# Mutating a minibinder against an archaeal prefoldin subunit

The starting design was a 63-residue minibinder, modelled against prefoldin subunit beta from a Candidatus Lokiarchaeota archaeon.

Target sequence: MMRLPPQLKNQYDQLIQTEQRIRQFNSQRNQWELQKATLENAISELEEAKEKNPDVEIYKNAGAILIESPNIDELLEELKEKEELLTMRLKTVKKQIDRVSQQYEQMKQKFQQSVQQMSQGQNFQAPM

Starting binder sequence: PKLPEQIQNILRFLLNILEEKIKDPNKPVPKIVIDFEPLSDVPIEDLKIFLSIVEKIKKELKQ

Predicted structure:
Amino acid sequence: MMRLPPQLKNQYDQLIQTEQRIRQFNSQRNQWELQKATLENAISELEEAKEKNPDVEIYKNAGAILIESPNIDELLEELKEKEELLTMRLKTVKKQIDRVSQQYEQMKQKFQQSVQQMSQGQNFQAPM
Amino acid sequence: PKLPEQIQNILRFLLNILEEKIKDPNKPVPKIVIDFEPLSDVPIEDLKIFLSIVEKIKKELKQ
């Protein structure tokens, strides 16, 4: 840890904690975006199969194994519900990222101002 | 890099389907739906590799 006066250490710790929260939200967003894109492709493929080859066998993974899914209409309903849920989750997490990112920028500006004010007192203009 | 066992199991199933299609070109090819919710513990970079392999297998099945 960089050695800071106590009043700046709290601000610095808050910055690091906020940055970590942003990384967690972004990681979650990336996973949900991949899941949603995969569901969209599956829905498109199943809707095409329903029109062109309604007797096609369909397999869906249940964890690490694949099992037959005999009712294409039920599977489509399930996938569309999961896609709608992911759309709502993505909308929420994107708003959370925007909100926390704005807070981070404000905290960063406050920290930089605090450091500049201390450097007019000298000792932290020549850091170790 | 080595892919997680969960993904390896799914790929093994897909490769068996491809092998059966090669042995019998008239065999109907099933549709495969992958739900990523139970795979959320897999790193996203491994999932991207997995998807690339799945797409190659699907292309071979459309022959």

All structures and binding effects described here were computed, and none was observed in an experiment.

The binder's short strand paired with a target strand, with K31 and V33 making backbone hydrogen bonds to target E57, Y59 and N61. Its first helix rested Q6, I10 and F13 on the patch around target A64 and L66. Binder F36, in the loop after the strand, joined I44 and L47 of the second helix against a target helix running through N30, L34 and T38. Salt bridges linked binder D35 to target K60 and K82, binder E37 to target K82, and binder K58 to target E45.

Each design was compared with the baseline, meaning the best design so far. Mutations always refer to the binder.

## Q6E

Q6, in the first helix, lay against target A64. When binding was assessed, the Q6E variant was predicted to bind far less strongly than the baseline. It could not be placed reliably on the target. Glutamate keeps glutamine's shape and adds a charge, but the contacts did not explain so large an effect.

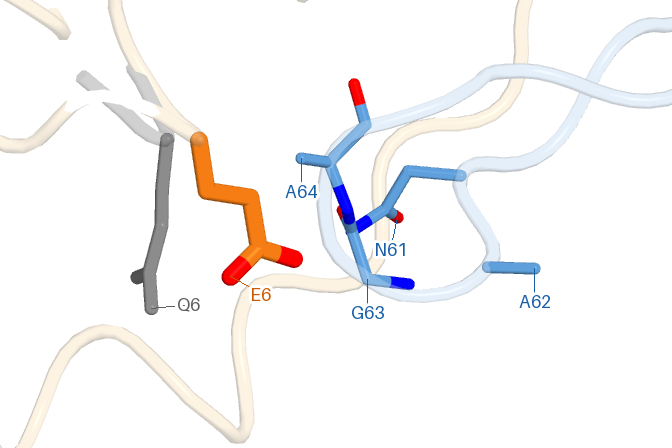
Q6E laid onto the baseline pose near target N61, G63 and A64, with the old side chain gray, the new one orange and target residues blue. These views use one predicted model apiece and draw its polar contacts as dashes; the discussion ignores those that don't recur across predictions.

## I44L

I44, in the second helix, touched target N30. I44L was predicted to leave the binder much less able to bind. No dependable pose emerged, so the cost of moving the side chain's branch point could not be traced to a contact.

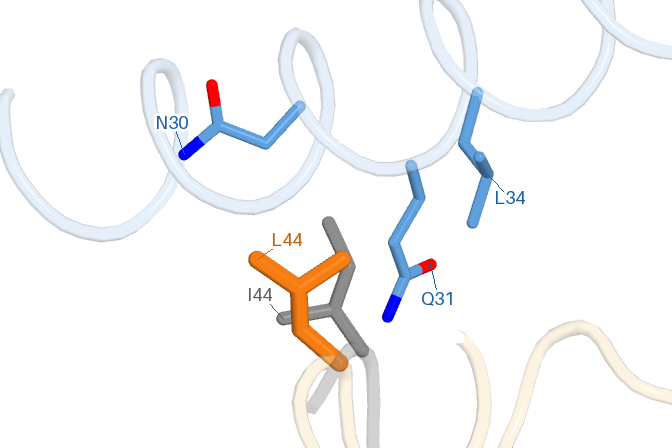
I44L laid onto the baseline pose beside target N30, Q31 and L34.

## Q6E and V42A

This design combined Q6E, beside target A64, with V42A, at a loop position that had no consistent target contact. The computed strength of binding shrank sharply. The placement was again uncertain, and since Q6E alone had done likewise, little could be learned about V42A.

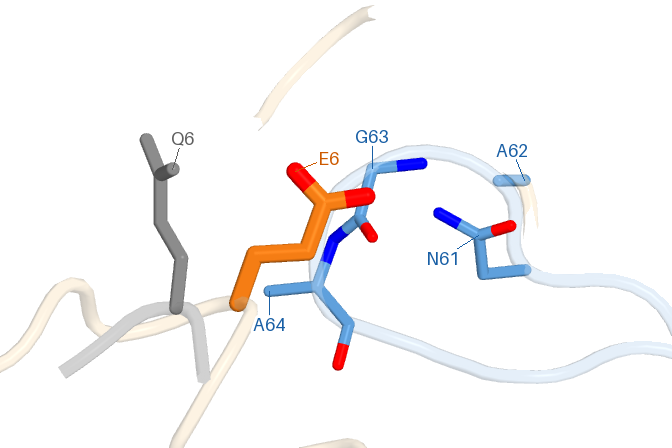
Q6E laid onto the baseline pose near target N61, A62, G63 and A64.

## K31L and V33D

Both mutations fell in the binder's strand, where K31 touched target A49 and V56, and V33 sat among target L46, K60 and L79. Carrying K31L and V33D, the binder was expected to attach far less firmly. It had no well-defined pose. Aspartate is a poor strand former and is costly to bury among leucines, making V33D a plausible cause, though this pair could not establish that.

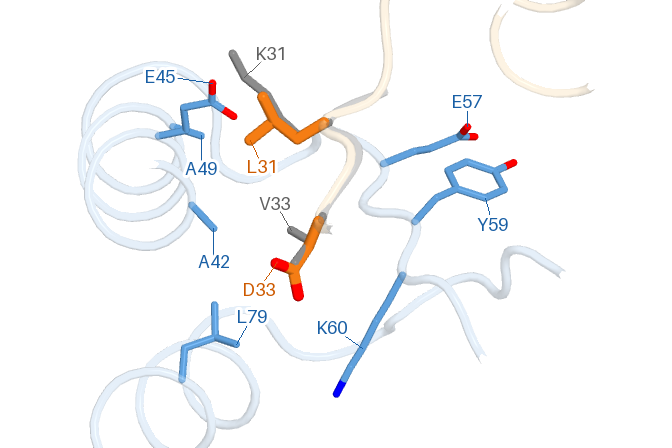
V33D and K31L with target A42, E45, A49, E57, Y59, K60 and L79.

## K31D and K58R

K31D reversed the charge next to target A49 and V56, while K58R altered the second-helix residue that bridged to target E45. Against the baseline, this variant lost heavily on predicted affinity. Its position on the target was unresolved. An aspartate might have been repelled by target E45 and E57, but the two mutations were not separated.

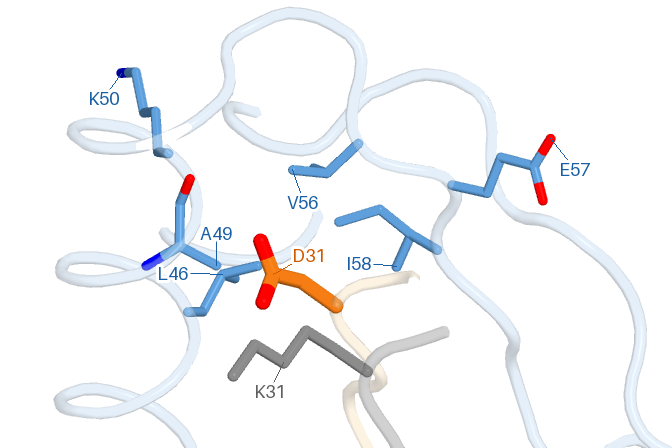
K31D with target L46, A49, K50, V56, E57 and I58.

## N9A

N9, in the first helix, only grazed target A64. The N9A variant was predicted to bind much less strongly than the baseline, and it too lacked a trustworthy pose. So light a contact did not explain the loss. With such varied mutations all unsettling it, the starting interface may simply have been marginal.

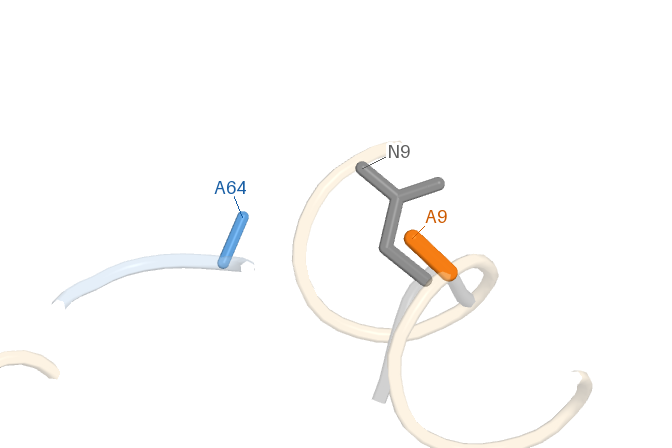
N9A laid onto the baseline pose beside target A64.

## K31L

Here the strand lysine beside target A49 and V56 was replaced on its own. K31L was predicted to leave the binder better able to bind, and this design became the baseline.

L31 kept the backbone hydrogen bonds to target E57 and Y59 and settled against target E45, L46 and I58, although binder V33 lost touch with target L79. This largely nonpolar site may have preferred an uncharged residue, with or without leucine's bulk. The result also pointed to V33D as the damaging half of the earlier pair.

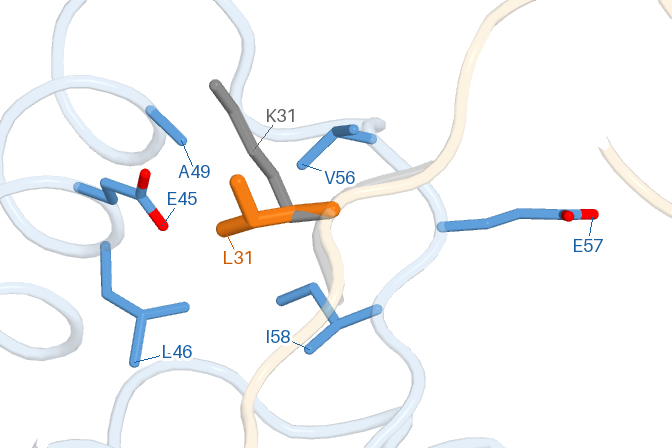
K31L with target E45, L46, A49, V56, E57 and I58.

## I10N and F13N

In the first helix, I10 touched target A64 and L66, and F13 touched target Y59 and L66. With I10N and F13N, the computed strength of binding fell.

N10 hydrogen-bonded to the backbone of target G63 but gave up the isoleucine's packing. N13 still reached target L66, and binder I17 now met target Y59. Asparagine is polar and forms helices poorly, so a pair of them probably suited this greasy patch badly. Neither could be blamed individually.

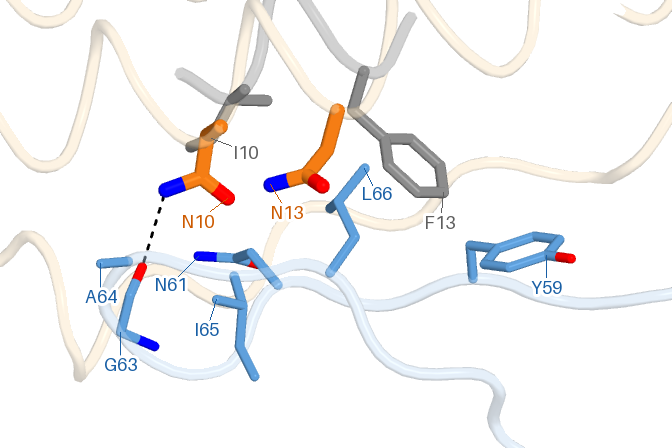
I10N and F13N with target Y59, N61, G63, A64, I65 and L66.

## L39Y

Binder L39, in the loop after the strand, merely brushed target N61 and G63. Carrying L39Y, the binder was expected to attach more firmly, and the mutation joined K31L in the baseline.

Y39 hydrogen-bonded to target N61 and to the backbone of target G63. Tyrosine's reach and hydroxyl group probably let it use polar partners that a leucine side chain could not. Binder I10 and I34 gained contacts with target I65 and N61, respectively, while binder D35 lost its salt bridge to target K60.

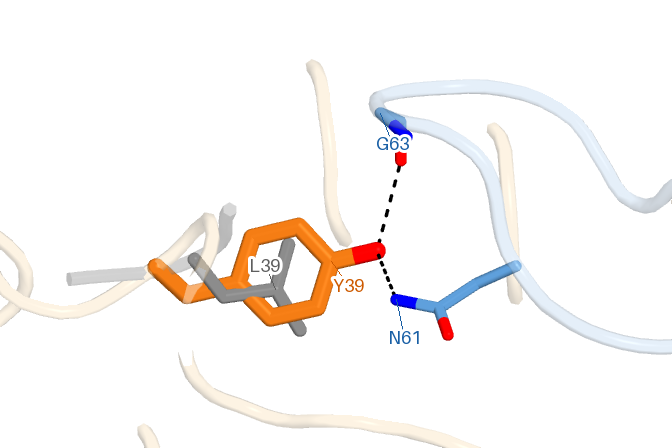
L39Y with target N61 and G63.

## Q6E and F13A

Q6 still lay against target A64, and F13 against target L66. Against the baseline, the variant with Q6E and F13A won on predicted affinity, and both mutations were carried forward.

E6 and A13 kept those same partners. Elsewhere, binder S40 gained a hydrogen bond to target Q35, and binder F36 left target L34. These contacts did not explain the gain, and neither mutation could take the credit alone. Still, position 13 evidently needed no aromatic ring here, and Q6E, so costly in the starting design, was acceptable in this setting.

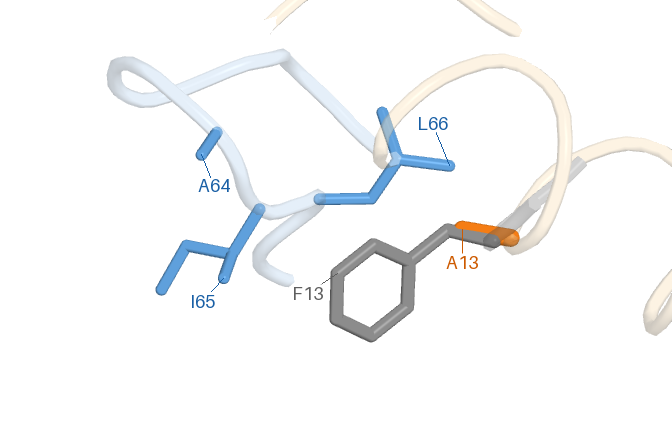
F13A with target A64, I65 and L66.

## I34E

Binder I34, just past the strand, rested against target N61. The I34E variant was predicted to bind far less strongly than the baseline.

E34 found no lasting partner, and the binder shifted. Binder D35 lost its backbone hydrogen bond to target N61, while binder N9 and L14 came away from target A64 and L66. A charged side chain probably could not stay where isoleucine had been tucked, disturbing the neighboring contacts.

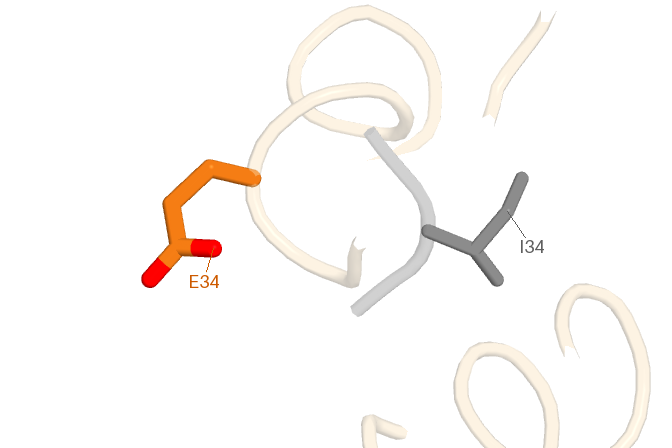
I34E, with the old binder laid onto the new pose and no target residue close enough to be drawn.

## I10K and I17L

In the first helix, I10 now nestled among target N61, A64, I65 and L66, and I17 touched target Y59. I10K and I17L together were predicted to leave the binder much less able to bind.

K10 lay by target G63 and A64, hydrogen-bonding to the G63 backbone, while L17 kept target Y59 and added L66. Binder E6 and N9 lost target A64, and binder Y39 lost its hydrogen bond to target N61. A new salt bridge from binder K27 to target E57 apparently did not compensate. Lysine in a nonpolar site seemed the likelier cause, though it was not tested alone.

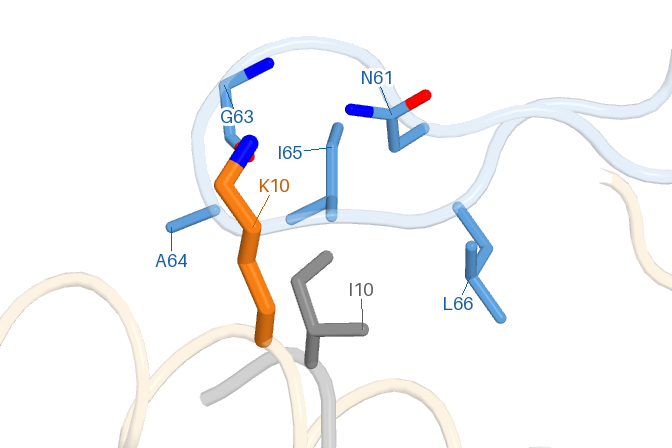
I10K with target N61, G63, A64, I65 and L66.

## F36L and L47K

F36, in the loop, touched target T38, and L47, in the second helix, touched target L34. With F36L and L47K, the computed strength of binding grew, and both entered the baseline.

L36 fitted against target L34, Q35 and T38. K47 kept the contact with target L34 and added a hydrogen bond to target Q31, although binder S40 and V42 lost their hydrogen bonds to this helix. Leucine may have fitted the surface more closely than the rigid ring, while lysine offered a nonpolar stem and a polar tip to a surface with both characters. Their separate contributions remained unknown.

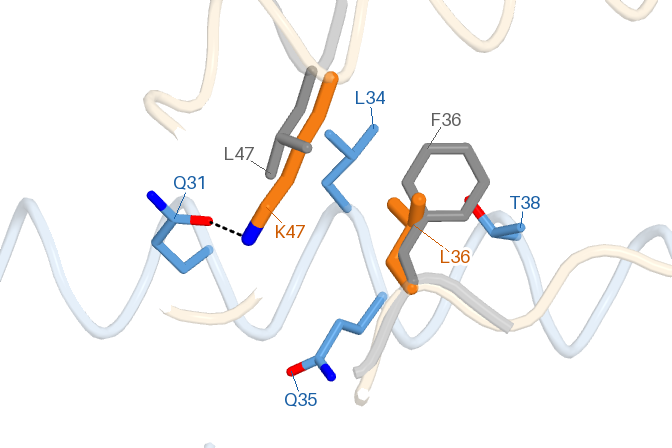
F36L and L47K with target Q31, L34, Q35 and T38.

## I44L in the updated baseline

By now I44 touched target N30, Q31 and L34. Carrying I44L, the binder was expected to attach about as firmly as the baseline, which stayed unchanged. Leucine kept the same partners. The contrast with the first I44L design suggested that a better-anchored interface could absorb a small change of shape.

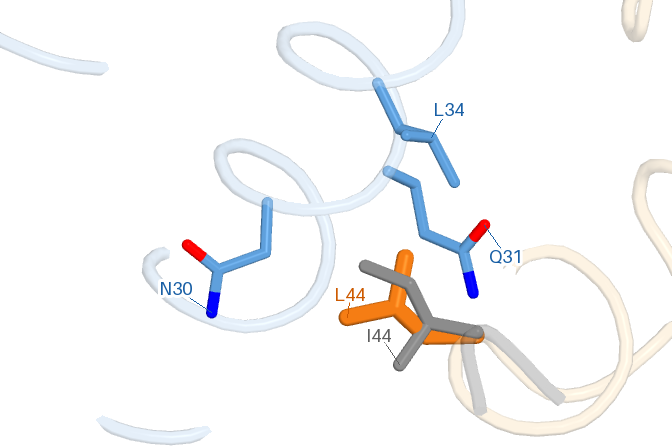
I44L with target N30, Q31 and L34.

## I10A

I10A shortened the side chain lying among target N61, A64, I65 and L66. Against the baseline, the variant roughly tied on predicted affinity and was not adopted.

A10 lost that packing but made a backbone hydrogen bond with target A64, and binder E6 reached target G63. Bulk thus seemed dispensable here. The losses in the designs with I10N and I10K may have owed more to polarity, or to their accompanying mutations.

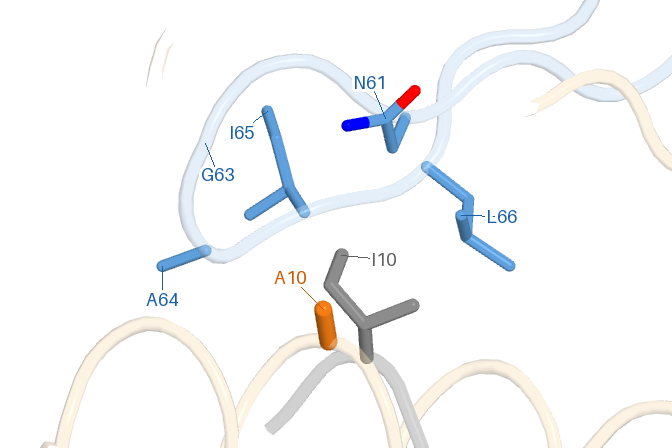
I10A with target N61, G63, A64, I65 and L66.

## L31A

L31 lay against target E45, L46, V56 and I58. The L31A variant was predicted to bind about as strongly as the baseline, so leucine stayed.

A31 lost the side-chain contacts but kept the backbone hydrogen bonds to target E57 and Y59, and binder V33 regained target L79. This suggested that K31L had helped more by removing lysine than by adding leucine's packing.

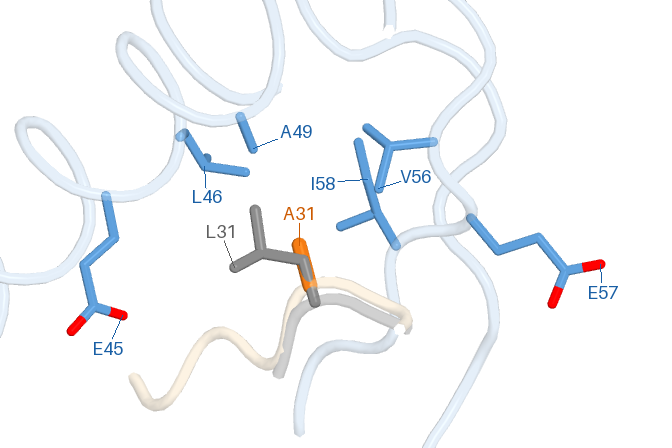
L31A with target E45, L46, A49, V56, E57 and I58.

## The best design

The best design carried Q6E, F13A, K31L, F36L, L39Y and L47K. It was predicted to bind far more strongly than the starting design, with a confidently modelled interface.

Final binder sequence: PKLPEEIQNILRALLNILEEKIKDPNKPVPLIVIDLEPYSDVPIEDKKIFLSIVEKIKKELKQ

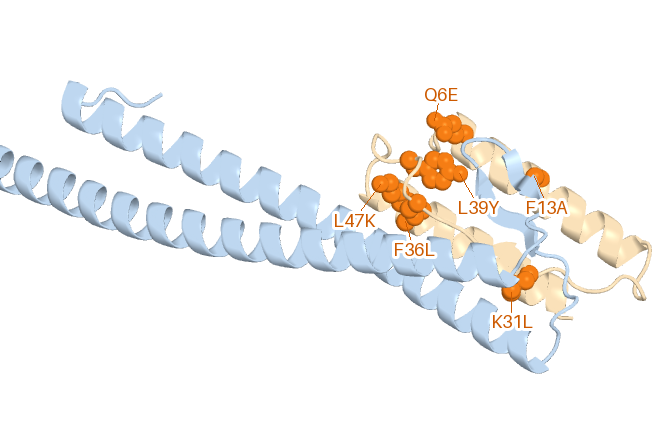
The final complex, with the target pale blue, the binder pale orange and side chains that differ from the start shown as orange spheres.

## What this target wants from a binder

The predictions favor a binder strand that pairs its backbone with target E57, Y59 and N61. Around that pairing, they favor uncharged, nonpolar side chains: leucine or alanine at binder position 31, valine at 33 and isoleucine at 34. Tyrosine at binder position 39 adds hydrogen bonds to target N61 and G63.

Over target A64 and L66, the models favor nonpolar residues at binder positions 10 and 13, and these can be small. Along the target helix around L34, they favor leucine at binder position 36 together with lysine at 47, and accept isoleucine or leucine at 44. The best model also retained salt bridges from binder D35 and E37 to target K82, and from binder K58 to target E45, though their value was never isolated.

The predictions argue against acidic residues at binder positions 31, 33 and 34, and against asparagine or lysine at 10, with only I34E tested alone. They also favor securing the central contacts first, since mutations that unsettled the starting design were sometimes tolerated later.